# Fitting a helical minibinder to ribonuclease VapC

A surface that mixes hydrophobic and charged side chains poses an awkward problem: a binder has to cover the greasy parts without stripping water from polar groups it cannot pair with. The target here, ribonuclease VapC from the TACK group, presented such a surface, mostly on helices, to an 82-residue minibinder.

Target sequence: MIYLDVNVLQYWLTADPRFGERSKEILKHHRDKATSALTIWILFVLNQGNEKKIMEAVDAIGLSVAPLTIQDLRDATTLSESLGLDVEDAIHLATMKRLGIDAIASNDKDFDKVSRVKRVF

Starting binder: MSKEELEEEFSKLANQLLEYFKENGLNDLAQLYAQLGFNDDFETMESILEEMEELIKKEVKDEDIIKIFKKLEEVFEKIKNQ

Structures, and every gain or loss in binding, were computed rather than measured. Each mutant was built on the running best and compared with it, and all replacements were in the binder.

## 1. A30R

Ala30, in the binder's second helix, only grazed target Ala60. Arginine there was predicted to be helpful, and this mutant became the running best. Arg30 lay against Ala60 and hydrogen-bonded to its backbone, probably outweighing the loss of a bond from binder Gln31 to the backbone of target Lys24.

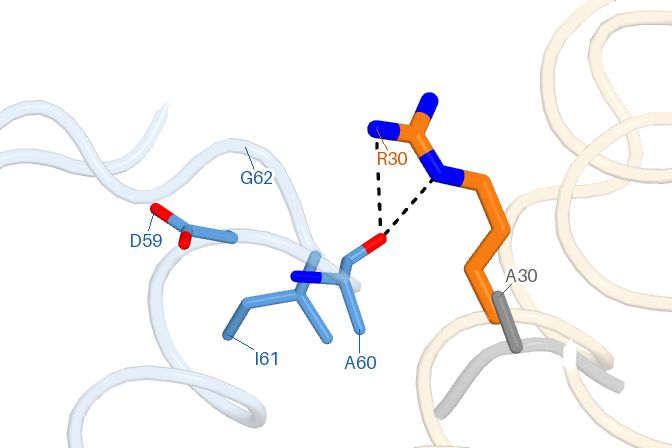
A30R beside target Asp59, Ala60, Ile61 and Gly62, with the old side chain gray, the new one orange and target residues blue. These views use one predicted model apiece and draw its polar contacts as dashes; the text goes by what most predictions agree on, which may be fewer bonds.

## 2. L18H+R30K+N39K

Binder Leu18 and Arg30 both rested on target Ala60, Arg30 also bonding to its backbone, while binder Asn39 hydrogen-bonded to the backbone of target Leu13. The combination was predicted to be very harmful. It gave no reliable bound structure, and blame could not be assigned to one replacement.

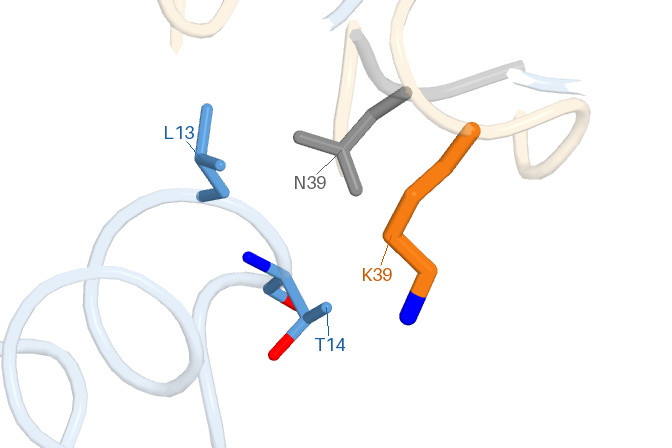
N39K, overlaid on the earlier design's pose, near target Leu13 and Thr14.

## 3. K22R

Lys22, in the binder's first helix, brushed target Asp59. The prediction for arginine was harmful. Arg22 kept the charge and made only glancing contact with target Asp59 and Ala60, which did not explain the decline.

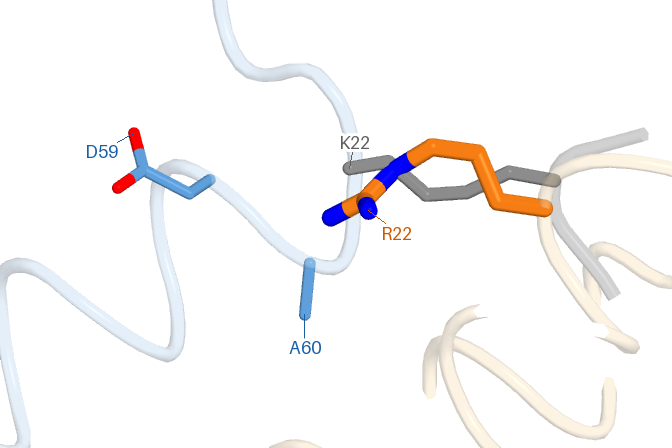
K22R near target Asp59 and Ala60.

## 4. Y33R

Binder Tyr33, in the second helix, leaned on target Ala60. This replacement was predicted to be severely harmful, and the binder could not be placed with confidence. A flexible, charged chain was presumably a poor substitute for a ring against that small nonpolar residue.

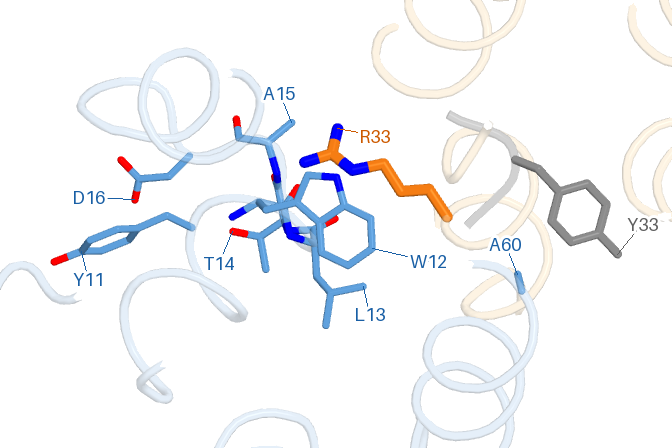
Y33R, superimposed on the earlier design's pose, with target Tyr11 through Asp16 and Ala60.

## 5. Q31E+F38L+E51I

Binder Gln31 contacted target Trp12, Leu27 and Ile61, and binder Phe38 covered target Leu13, Thr14, Asn47, Lys53 and Ile54. Glu51, in the binder's third helix, formed a salt bridge with target Lys24 near the like-charged Glu21. Together the replacements were predicted to be highly harmful, leaving no trustworthy complex. Charge in a greasy spot, a missing ring or the lost salt bridge could each have contributed.

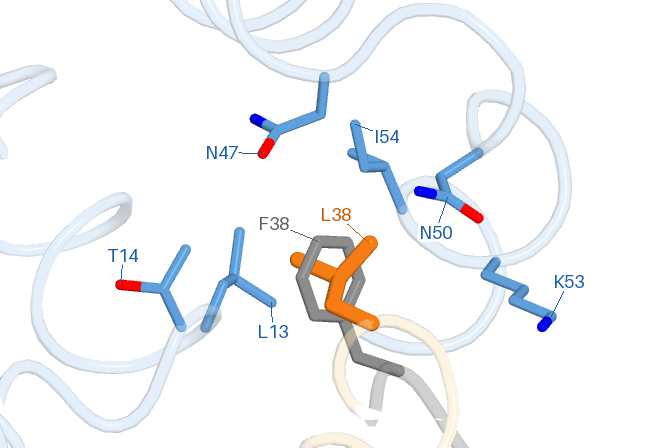
F38L among target Leu13, Thr14, Asn47, Asn50, Lys53 and Ile54.

## 6. R30L+L32Q

Binder Arg30 held the backbone of target Ala60, while binder Leu32 skimmed target Lys24. The pair came out as very harmful in the prediction. Binder Gln32 and Gln35 gained hydrogen bonds to Lys24, but Leu30 hardly reached Ala60, and binder Leu18 and Tyr33 lost their packing there. The new bonds apparently could not make up for that loosening.

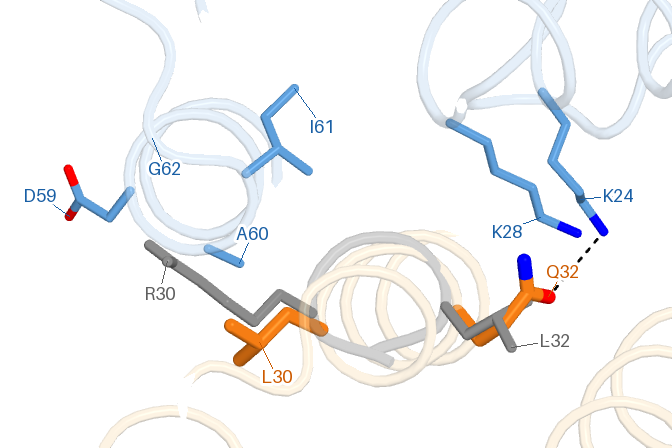
R30L and L32Q with target Lys24, Lys28 and Asp59 through Gly62.

## 7. N27R

Asn27, early in the binder's second helix, made slight contact with target Arg31. Arginine was predicted to be strongly harmful, and no dependable binding arrangement emerged. Repulsion from target Arg31 and nearby Lys28 was a plausible cause.

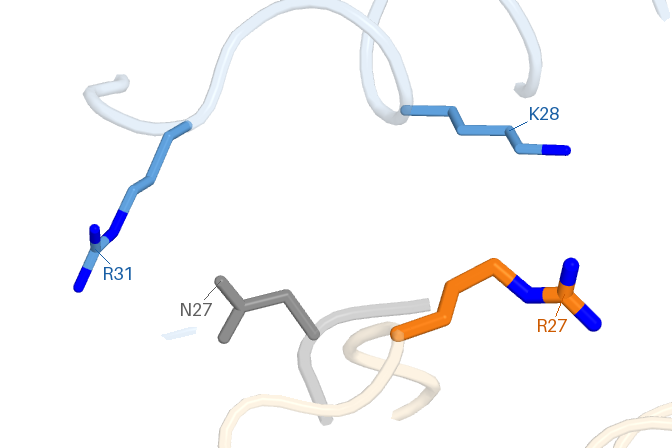
N27R, laid over the earlier design's pose, near target Lys28 and Arg31.

## 8. E51L

Binder Glu51 paired with target Lys24 while sitting close to target Glu21. Leucine was predicted to be very harmful, with the binder's placement left uncertain. It would have removed the repulsion along with the salt bridge, suggesting that the bridge mattered more.

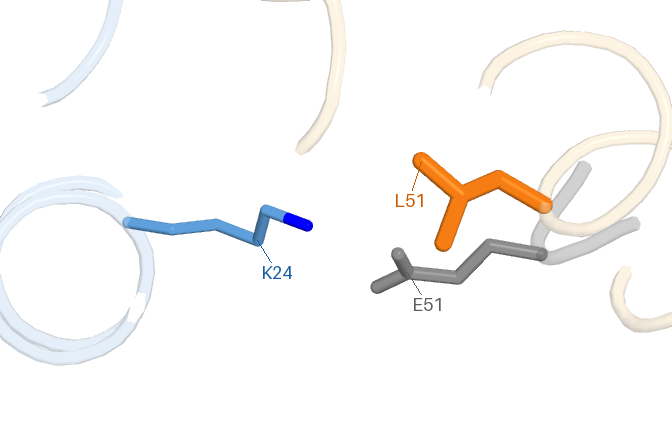
E51L, overlaid on the earlier design's pose, beside target Lys24.

## 9. G37P+F38R+E51R

Binder Gly37 lightly touched target Lys53, Phe38 covered the patch around target Leu13, and Glu51 paired with target Lys24. The predicted effect was severely harmful, and no credible complex formed. Proline may have distorted the helix, and either arginine may have been repelled by a target lysine.

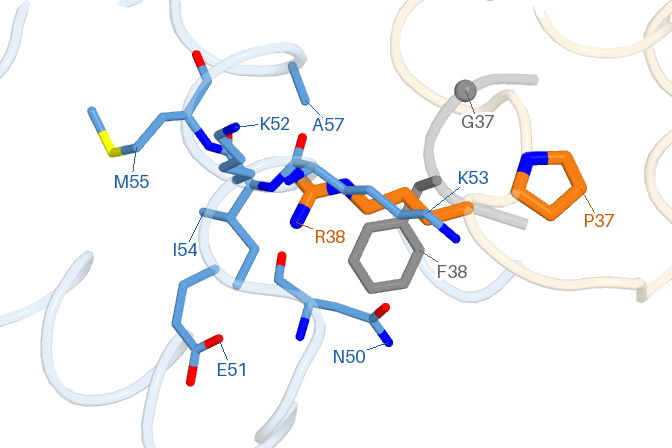
G37P and F38R, superimposed on the earlier design's pose, near target Asn50, Lys53, Ile54 and Ala57.

## 10. R30K

Binder Arg30 packed against target Ala60 and bonded to its backbone. Lysine was predicted to be very harmful. Lys30 merely grazed Ala60, and binder Leu18 and Tyr33 lost their packing there, as in the mutant carrying Leu30. Since the charge was unchanged, arginine's reach and hydrogen-bonding guanidinium group probably made the difference.

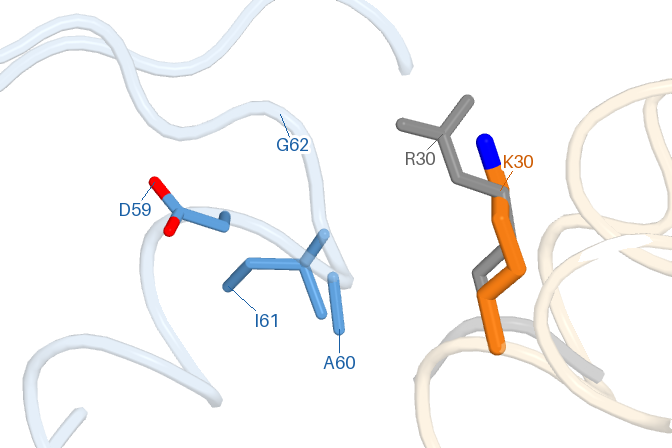
R30K beside target Asp59, Ala60, Ile61 and Gly62.

## 11. E51K

Binder Glu51 sat between an attractive target Lys24 and a repulsive Glu21. Reversing its charge was predicted to be harmful, though less so than leucine. Lys51 formed a salt bridge with Glu21 instead, and binder Gln31 lost contact with target Ile61. The new partner seemed to compensate only partly.

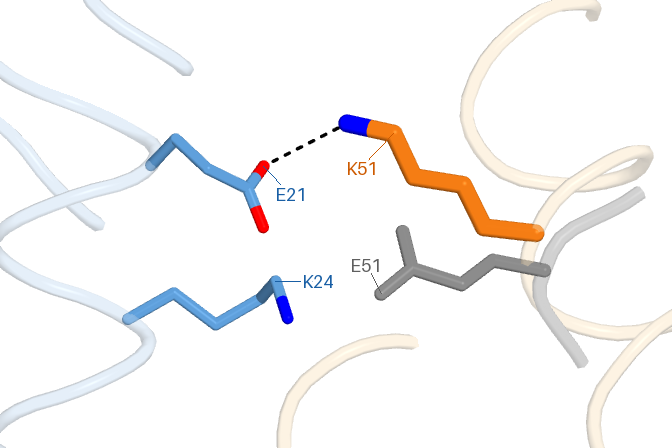
E51K with target Glu21 and Lys24.

## 12. N27Q+G37M

Binder Asn27 and Gly37 had only marginal contacts, with target Arg31 and Lys53 respectively. The pair was predicted to be helpful and joined Arg30 in the running best. Gln27 brushed target Lys33 and Ile61, Met37 still only skimmed Lys53, and binder Phe38 lost target Ile54. These contacts did not explain the gain, although exchanging glycine for methionine may have steadied the helix.

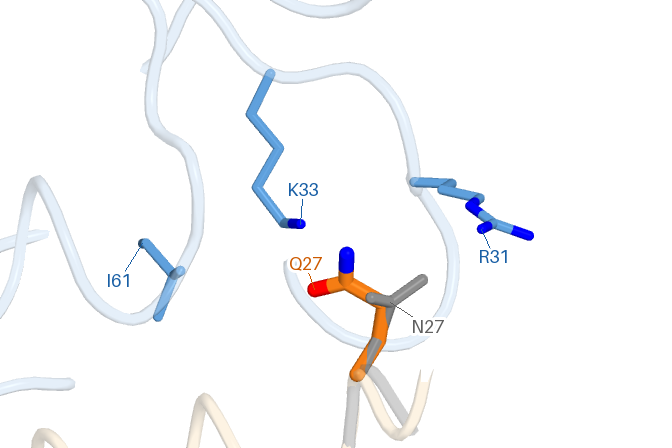
N27Q near target Arg31, Lys33 and Ile61.

## 13. L32M+Q35Y+M37K

Binder Leu32 and Met37 grazed target Lys24 and Lys53 respectively, while binder Gln35 lay against target Trp12 and bonded to its backbone. This mutant was predicted to be highly harmful and yielded no reliable complex. Losing the glutamine amide and putting lysine near Lys53 were both possible causes.

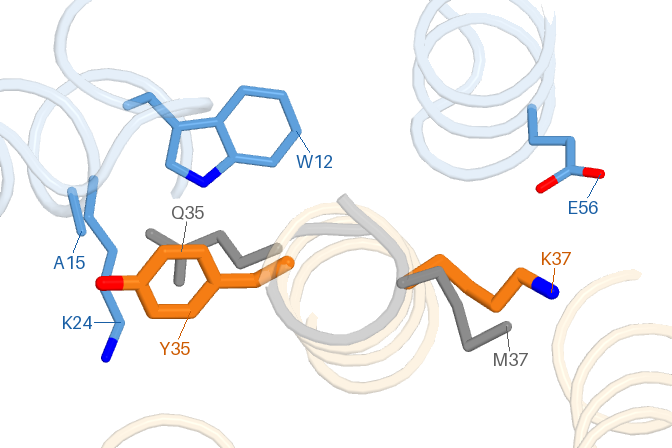
Q35Y and M37K with target Trp12, Ala15, Lys24 and Glu56.

## 14. Q31I+E43S+D62N

Binder Gln31 rested against target Leu27 and Ile61, whereas binder Glu43 and Asp62, in the third helix and a loop, had no lasting target contact. The set was predicted to be very helpful, and all three entered the running best.

Ile31 packed against target Trp12, Leu27 and Lys28, and its backbone hydrogen-bonded to Trp12. Binder Gln35 gained a bond to target Lys24, although binder Glu51 came near the like-charged target Glu25. A better hydrophobic fit at position 31 was a reasonable explanation, but Ser43 and Asn62, which stayed clear of the target and removed negative charge, could have contributed.

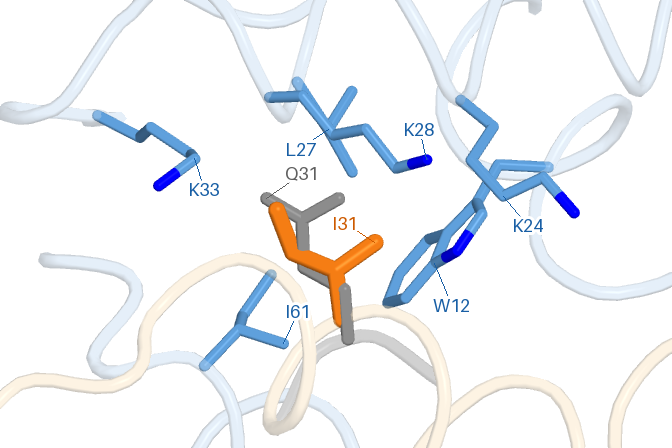
Q31I among target Trp12, Lys24, Leu27, Lys28, Lys33 and Ile61.

## 15. Q35F

Binder Gln35 touched target Trp12 and Lys24, bonding to the former's backbone and to the latter. The prediction for phenylalanine was strongly harmful. Phe35 contacted target Trp12, Ala15 and Lys24 but could make neither bond. Binder Ile31 gained target Ile61 yet lost its bond to Trp12, and binder Leu32 slipped off Lys24. Packing apparently could not replace the amide's hydrogen bonds.

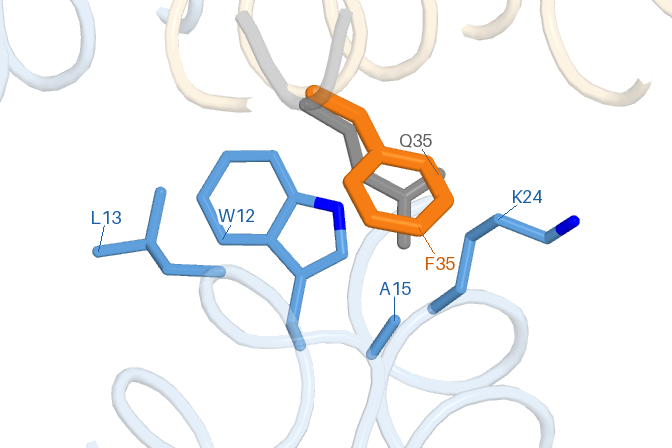
Q35F with target Trp12, Leu13, Ala15 and Lys24.

## 16. E51Y

Binder Glu51 now formed salt bridges with target Lys24 and Lys28, near Glu21 and Glu25. Tyrosine was predicted to be harmful. Tyr51 offered just a hydrogen bond to Lys28. Like lysine earlier, it kept a polar contact, perhaps softening the loss, but did not match the carboxylate.

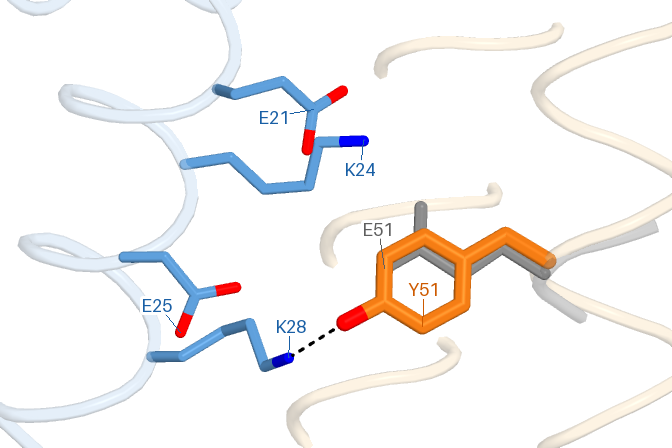
E51Y near target Glu21, Lys24, Glu25 and Lys28.

## 17. N39D

Asn39, in the loop after the binder's second helix, hydrogen-bonded to the backbone of target Leu13. Aspartate, despite its similar shape, was predicted to be harmful. Asp39 lost the bond and only brushed target Leu13, Thr14 and Ala15, probably because a carboxylate cannot donate a hydrogen bond to a backbone carbonyl.

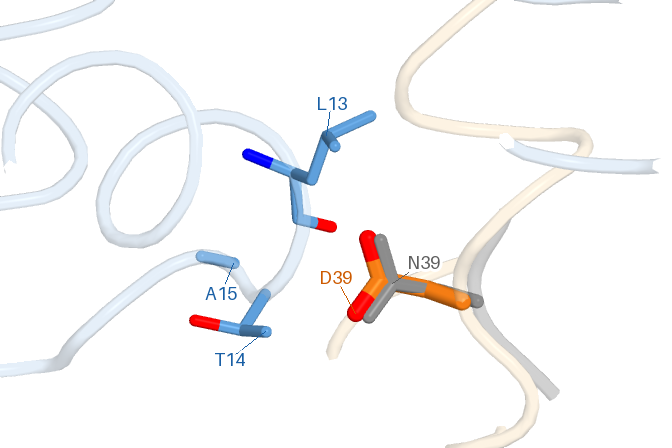
N39D beside target Leu13, Thr14 and Ala15.

## 18. R30K+F38I

Binder Arg30 contacted target Ala60 and Ile61 and bonded to the Ala60 backbone. Binder Phe38 spanned target Leu13, Thr14, Asn47, Asn50 and Lys53. Changing both was predicted to be very harmful. Lys30 kept only its packing against Ala60, and Ile38 missed Thr14 and Asn47, though binder Ile31 gained Ile61. Because R30K alone had already been costly, the share due to isoleucine remained unclear.

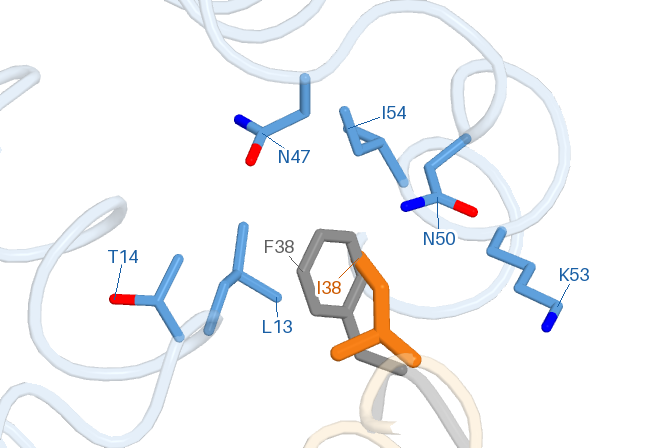
F38I among target Leu13, Thr14, Asn47, Asn50, Lys53 and Ile54.

## What this target wants from a binder

The best design overall was mutant 14, carrying N27Q+A30R+Q31I+G37M+E43S+D62N. Its interface was modelled with confidence, and its predicted binding was far better than that of the starting binder.

Final binder: MSKEELEEEFSKLANQLLEYFKENGLQDLRILYAQLMFNDDFSTMESILEEMEELIKKEVKNEDIIKIFKKLEEVFEKIKNQ

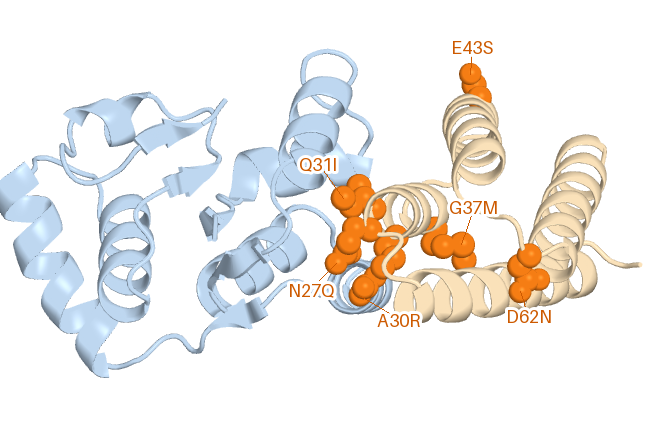
The whole final complex, with the target pale blue, the binder pale orange and side chains that differ from the start as orange spheres.

The predictions favored an interface carried mainly by the binder's second helix, with nonpolar packing secured by hydrogen bonds to the target's backbone. At target Ala60 they favored binder Arg30, supported by Leu18 and Tyr33. Around target Trp12 and Leu13 they favored the amides of binder Gln35 and Asn39, and opposite target Lys24 and Lys28, the carboxylate of binder Glu51. Hydrophobic Ile31 and aromatic Phe38 in the binder also appeared well suited, though neither position was varied alone.

The predictions argued against arginine at binder positions 22, 27 and 33, a nonpolar ring at 35, and giving up the acid at 51. Even conservative replacements such as R30K and N39D were best avoided, probably because a similar charge or shape did not preserve the hydrogen bond.